# Shaping a minibinder against a PilZ domain protein

The target was a PilZ domain-containing protein from an unclassified member of Candidatus Omnitrophota, and the sequence used may be a single domain of it.

Target sequence: MYSAYRTDRRRFKRMRVRLAAVYSIEAPEYVKNILDGGEFEAITLDVSEGGLSLLAEHYLPKQTIIRLKLIVFEIANGGCANFYEPVTAIGNVRSVYEWDNDQYRLGVFFQDISIAHQQKLSDLVNSSLKKEMLVPV

The site lay mostly on beta strands, with exposed backbone beside a hydrophobic patch and a few charged side chains. The binder, an 84-residue miniprotein, met it mainly with its third strand and second helix.

Starting binder: MKEELKAEVEEIVDDLVEKVLASSEEKEFSGILRFIDADGEPASVTISAKRVNGWLKVTAEPDKENDYFQFIIEAVAIQLAKLL

Structure prediction before any mutation:
Amino acid sequence: MYSAYRTDRRRFKRMRVRLAAVYSIEAPEYVKNILDGGEFEAITLDVSEGGLSLLAEHYLPKQTIIRLKLIVFEIANGGCANFYEPVTAIGNVRSVYEWDNDQYRLGVFFQDISIAHQQKLSDLVNSSLKKEMLVPV
Amino acid sequence: MKEELKAEVEEIVDDLVEKVLASSEEKEFSGILRFIDADGEPASVTISAKRVNGWLKVTAEPDKENDYFQFIIEAVAIQLAKLL
Repeated sequence: MYSAYRTDRRRFKRMRVRLAAVYSIEAPEYVKNILDGGEFEAITLDVSEGGLSLLAEHYLPKQTIIRLKLIVFEIANGGCANFYEPVTAIGNVRSVYEWDNDQYRLGVFFQDISIAHQQKLSDLVNSSLKKEMLVPV
Repeated sequence: MKEELKAEVEEIVDDLVEKVLASSEEKEFSGILRFIDADGEPASVTISAKRVNGWLKVTAEPDKENDYFQFIIEAVAIQLAKLL
């Protein structure tokens, strides 16, 4: 675990995407105790190889460590949705902003994610960017 | 209405996962979510699940374009994340 003074978290391309997420608190213990454990629901606002933003119903202080599960899904031609295996990661809450209707925007940096799962996120981001670039005029 | 719709999705997904896990064959199970869309028109989403080579495959298919579909697929995904 390294880099006490994070310079720029924008080394990875970010994609606006709305994915379902479930998270649980790993640390610190006092946050885990306040929220009485368990799993919590959230939606992503954006995703990258190195992190994501969540729209969540609970305040989490900076430096909270969470375990994330993301369900990647896609909408195929004809409007059918297909659901894939969860992507899992350990994340560090780096920012928190109050949002409308008692929700919070959490900026999360991935501290631990498997190479395979990180590649899935990279593929998702790159695939969506290509689609946006190819929009006909 | 959305809280009722979410609860119904959760029930359908729970039932489908239970049925697929109890089955040793590649049998497809389906549940139909029926609702009234934002325009006041009847709409439905068919949620299907089956075992494929030891994997759980889930799909959601709307009968037509509707404003609640994104909410519904997010609810399906959340429930799958809780169960898996």

Every structure and outcome described here was computed, and none was measured. Each variant was built on the best design so far, the incumbent, and compared with it. Mutations are always in the binder, and target residues are labelled as such.

## The helix at position 81

The first variant was A81F. The alanine, on helix 2, sat against target V22 and I71 and hydrogen-bonded through its backbone to target K69. Phenylalanine was predicted to bind far worse, and no reliable bound arrangement emerged. The ring was probably too large for a spot where the helix lay so close to the target.

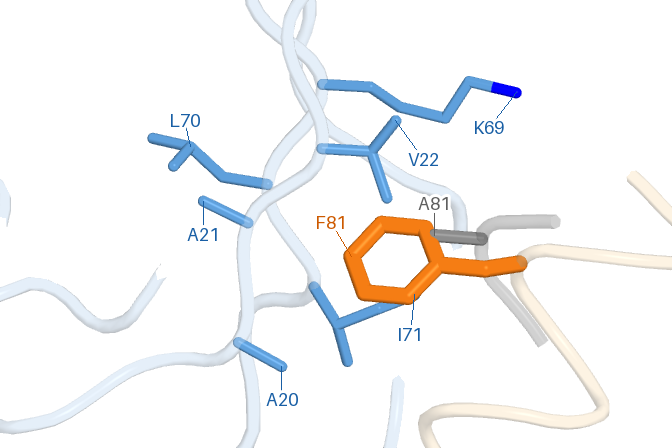
A81F beside target V22, K69 and I71, with the old side chain in gray, the new one in orange and target residues in blue. These views use one predicted model apiece and draw its polar contacts as dashes; some don't hold up in repeat predictions, and the text doesn't count them.

## Along strand 3

P62R replaced a proline that rested on target G79. The modelled interface improved greatly, and this variant became the incumbent. Arginine kept the contact and added a backbone hydrogen bond to the same glycine. Proline has no amide hydrogen to donate, so replacing it plausibly let the strand pair further along the target.

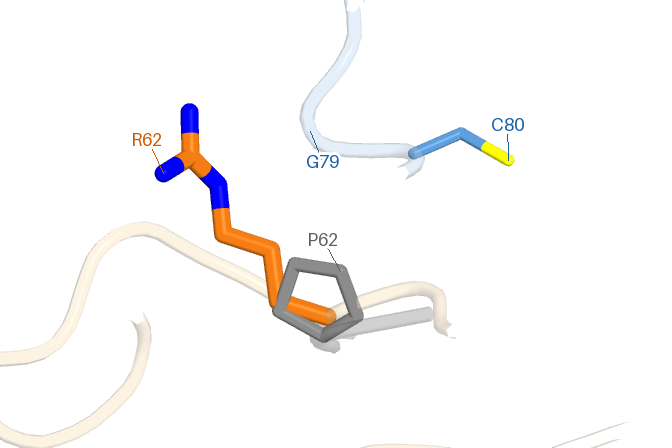
P62R with target G79 and C80.

At the strand's other end, W55V shrank a tryptophan that now lay on the target's tail, from M133 to P136. Predicted binding was essentially unchanged, and the incumbent stayed. Valine touched target E85 instead, suggesting that the tail contacts contributed little.

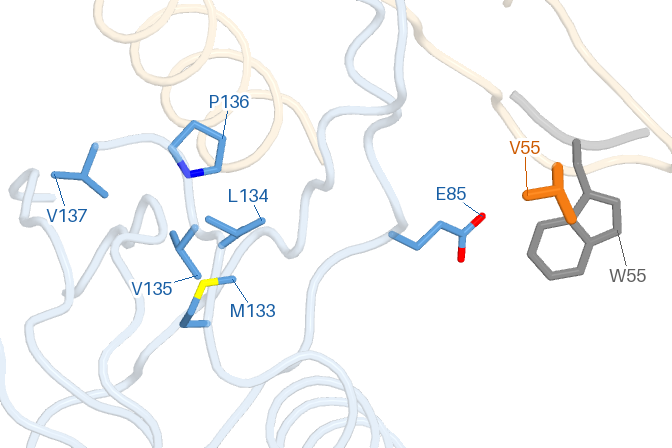
W55V with target E85 and the tail from M133 to V137.

## The helix face at positions 74 and 78

E74Y/I78W changed neighbouring turns of helix 2. E74 had formed a salt bridge with target R18 and touched target I43, while I78 lay against target A20 and E41. The pair scored above the incumbent and was carried forward.

Tyrosine spread across target R18, L19, A20, I43 and F73, hydrogen-bonding to the backbone of that arginine. Tryptophan covered target A20, V22, E41 and I43, with hydrogen bonds to the target backbone at A21 and A42. Both rings combine a broad surface with a polar group, which likely suited this mix of small side chains and accessible backbone. Neither can be credited alone.

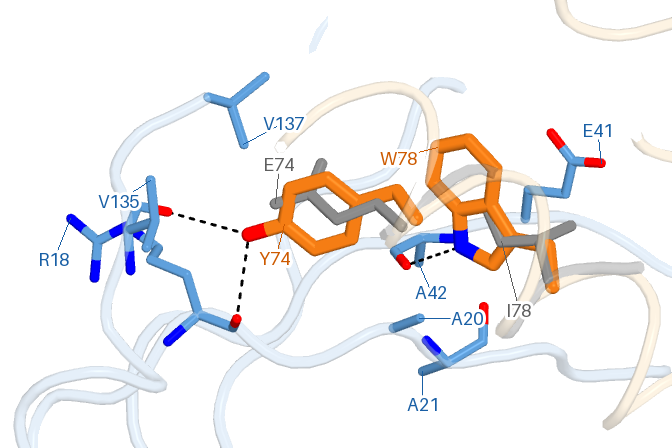
E74Y/I78W with target residues including R18, A20, A21, E41 and A42.

Y74T/W78T then put threonines in place of the rings covering the target from R18 to V22 and around I43. The modelled interface deteriorated sharply. T74 only grazed target A20 and I43, T78 rested on target E41, and the rings' hydrogen bonds were gone. Threonine was probably too short to span the gap.

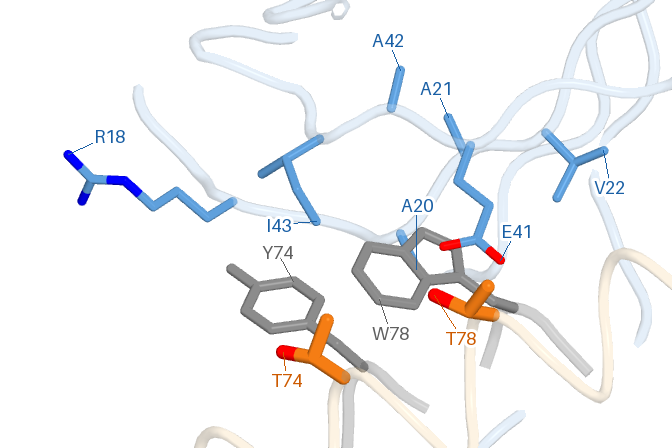
Y74T/W78T with target R18, A20, A21, V22, E41, A42 and I43.

## Around target F83 and I71

V58G removed a strand 3 side chain that touched target F83, at a position also joined to that residue by a backbone hydrogen bond. The mutation was predicted to improve binding and joined the incumbent. Glycine kept the hydrogen bond and gave up the side-chain contact. The contacts do not explain the gain, though the target's ring may have had more room between strand and helix.

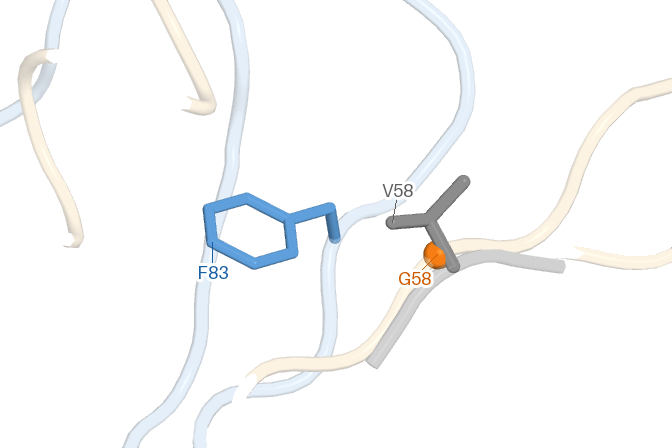
V58G next to target F83.

A81M revisited the alanine facing target V22 and I71. It scored below the incumbent. Methionine kept those contacts and also reached target A20, A21, K69, L70 and P86, but binder A77 lost touch with target I71. The longer side chain may have propped the helix away, so touching more residues did not mean a better fit.

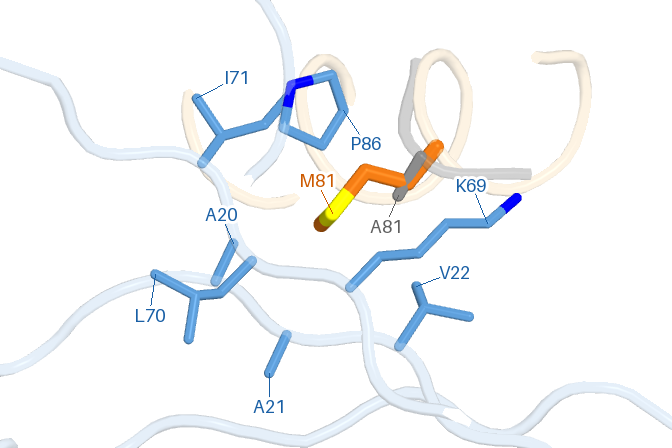
A81M among target A20, A21, V22, K69, L70, I71 and P86.

## The strand beside target G79 and C80

E61K reversed the charge of a residue lying against target C80. The variant scored level with the incumbent and was not kept. Lysine held that contact and added a hydrogen bond to the backbone of target G78, so charge seemed to matter little here.

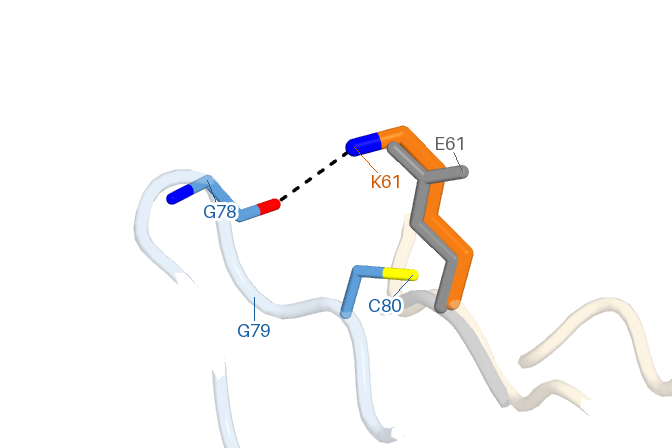
E61K with target G78, G79 and C80.

A60M/R62H altered the residues on either side. A60 paired with the backbone of target A81 and touched target F83, while R62 paired with and leaned on target G79. The combination was predicted to bind worse. Those contacts all survived, although binder E61 left target C80. Crowding by methionine or a poorer fit of histidine could have been responsible, but the two cannot be separated.

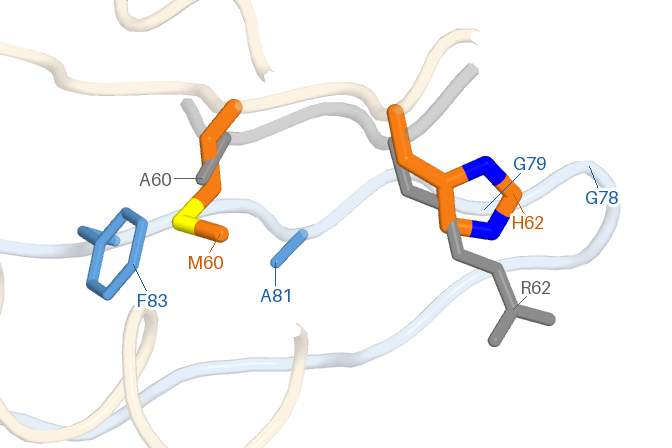
A60M/R62H with target G78, G79, A81 and F83.

## The helix at positions 76 and 82

V76G/K82D replaced a valine touching target F83 and a lysine that lay on target V22 and formed a salt bridge with target E41. The variant scored far below the incumbent, with no dependable placement on the target. Glycine tends to destabilize helices, and aspartate would have faced a like charge, so either or both may have contributed.

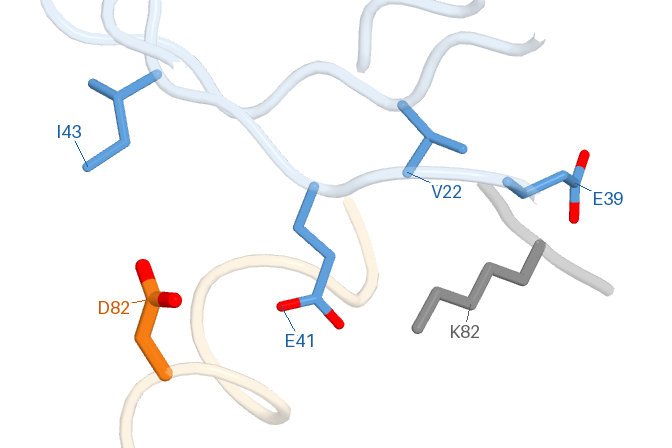
K82D near target V22, E39, E41 and I43, with the variant laid onto the earlier design's pose.

## Strand pairing from position 57 to 60

G58N put a side chain back on the glycine paired with target F83. This was predicted to impair binding severely. Asparagine touched the ring, but its backbone now paired with target A81, and binder Y74 lost its packing against target R18 and L19. The strand appeared to have slipped out of register. Since valine had also trailed glycine, space here was probably scarce.

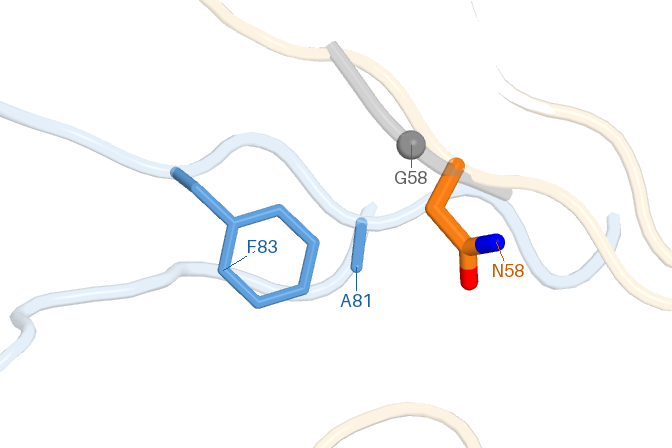
G58N with target A81 and F83, the old binder laid onto the new pose.

In K57W/A60S, the lysine had only brushed target N82 and F83, whereas the alanine bonded to the backbone of target A81 and touched target F83. The modelled interface deteriorated. W57 took up backbone pairing with target F83, S60 merely skimmed target G79, and binder R62 lost its backbone bond. This too looked like a register shift, with neither mutation singled out as the cause.

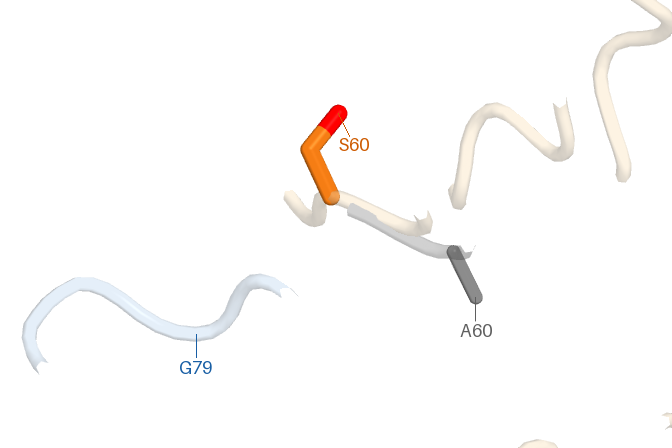
A60S near target G79, the old binder laid onto the new pose.

## Helix 1

L21K changed a leucine with no consistent target contact. Predicted binding stayed about the same, and the leucine was retained. Lysine did not engage the target either, as might be expected away from the interface.

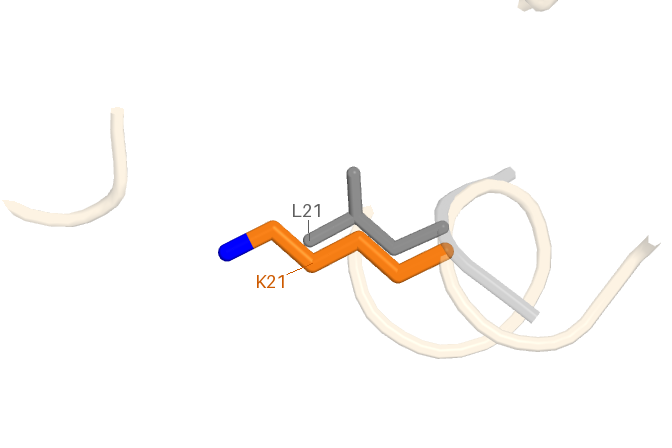
L21K, with no target residue near enough to be drawn.

## The helix from position 78 to 82

W78A/K82N replaced the tryptophan spanning target A20, V22 and E41 to I43, along with the lysine paired with target E41. The variant was predicted to bind much worse. A78 made only glancing contact with target I71, N82 found no lasting partner, and the binder shifted, breaking the salt bridge from its K6 to target E41. Together, the original side chains had probably anchored this end of the helix.

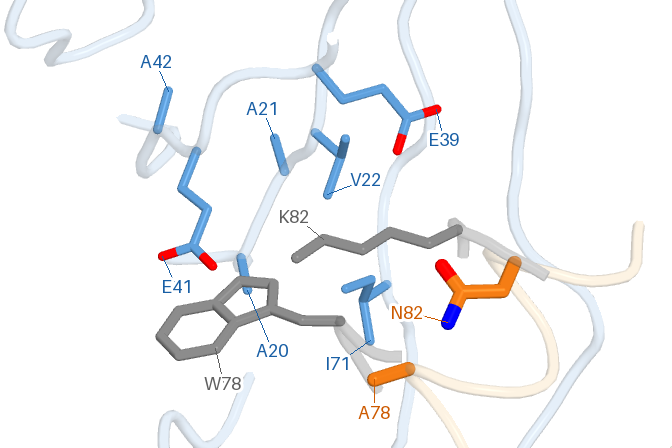
W78A/K82N with target A20, A21, V22, E39, E41, A42 and I71.

L80A trimmed a leucine resting on target F83. It scored below the incumbent. Alanine no longer reached the target consistently, which likely left the ring less well covered.

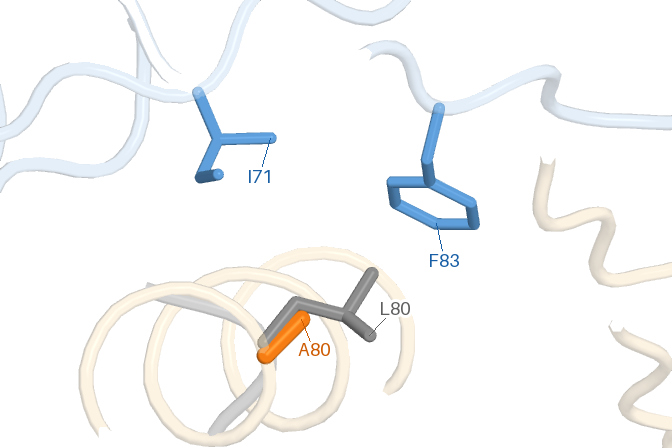
L80A with target I71 and F83.

## The target's G79 turn and acidic edge

F69Y added a hydroxyl to a helix 2 ring lying on target G79. The modelled interface neither improved nor deteriorated appreciably, so phenylalanine stayed. Tyrosine kept the contact and hydrogen-bonded to the target backbone at G79 and A81. Those bonds may only have repaid the cost of displacing water.

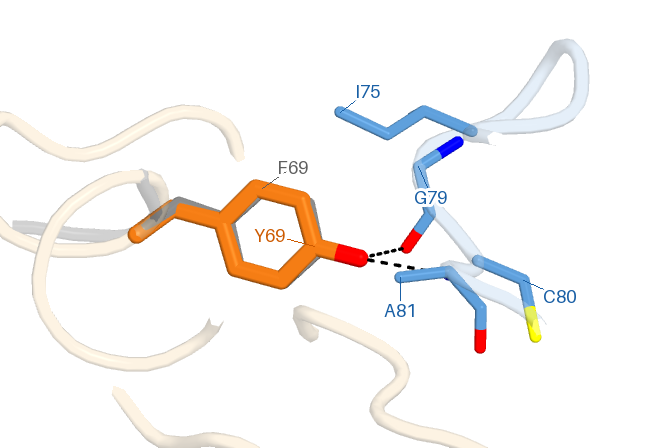
F69Y with target I75, G79, C80 and A81.

K82E reversed the charge of the lysine that touched target V22 and paired with target E41. On its own, this mutation was predicted to impair binding greatly. Glutamate lost both contacts and sat near the like-charged target E39, and binder K6 also lost its salt bridge. Repulsion was a likely cause, consistent with the earlier variant carrying aspartate here.

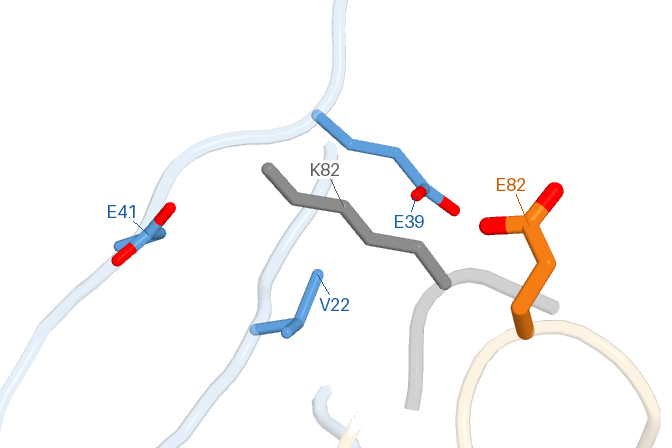
K82E with target V22, E39 and E41.

R62A shortened the arginine that both bonded to and rested on target G79. The variant was predicted to bind worse. Alanine preserved the backbone bond but lost the packing, and binder E61 parted from target C80. Arginine's advantage over proline therefore probably involved its long side chain as well as its backbone.

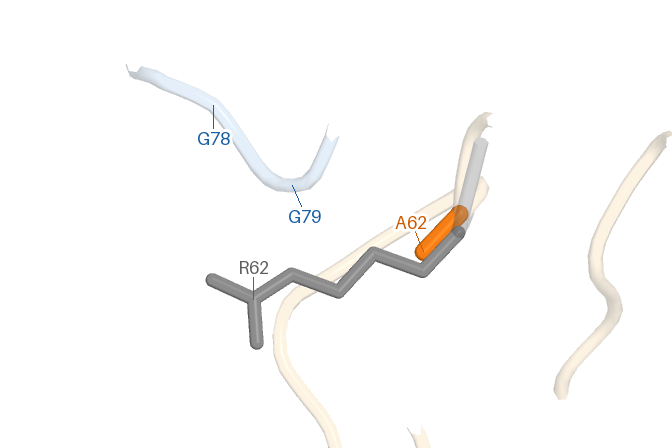
R62A with target G78 and G79.

A81E placed an acid where alanine fitted against target V22 and I71. It scored far below the incumbent. Glutamate formed a salt bridge with target K69 but also approached target E39, while binder K6 lost target E41 and binder A60 lost target F83. As with phenylalanine and methionine, bulk probably disturbed the fit, here compounded by charge.

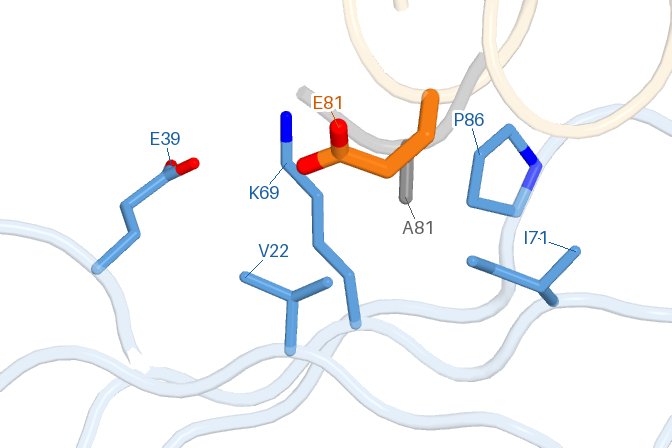
A81E with target V22, E39, K69, I71 and P86.

## The assembled interface

The best design overall carried V58G/P62R/E74Y/I78W. It scored far above the starting binder, and its interface was predicted with confidence.

Final binder: MKEELKAEVEEIVDDLVEKVLASSEEKEFSGILRFIDADGEPASVTISAKRVNGWLKGTAERDKENDYFQFIIYAVAWQLAKLL

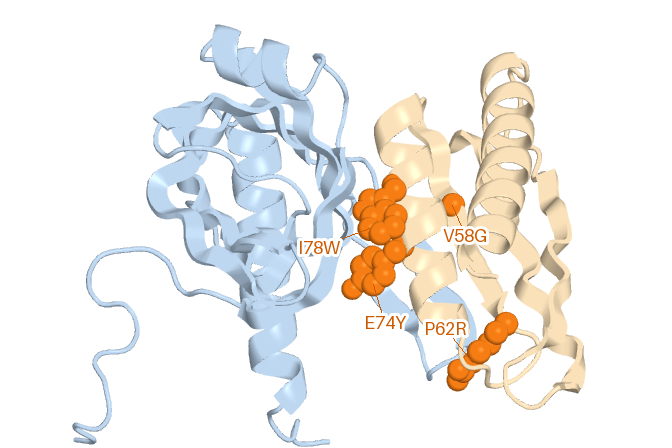
The final complex, with the target in pale blue, the binder in pale orange and side chains that differ from the start as orange spheres.

## What this target wants

The predictions favor a strand that pairs in register with target F83, A81 and G79 through binder positions 58, 60 and 62. Glycine suited 58, alanine was retained at 60, and arginine did best among the residues tried at 62.

On helix 2, they favor tyrosine at 74 together with tryptophan at 78, covering the target around A20 and I43 and bonding to its backbone. Position 80 preferred leucine to alanine for reaching target F83, which binder I73, V76 and A77 also touched. Position 81 called for something as small as alanine, and 82 for a positive side chain facing target E41. The substitutions tried at 21, 55, 61 and 69 made little difference.

The models argue against proline at 62, bulk at 58 or 81, shrinking the aromatic pair, and acids at 81 or 82 near target E39 and E41.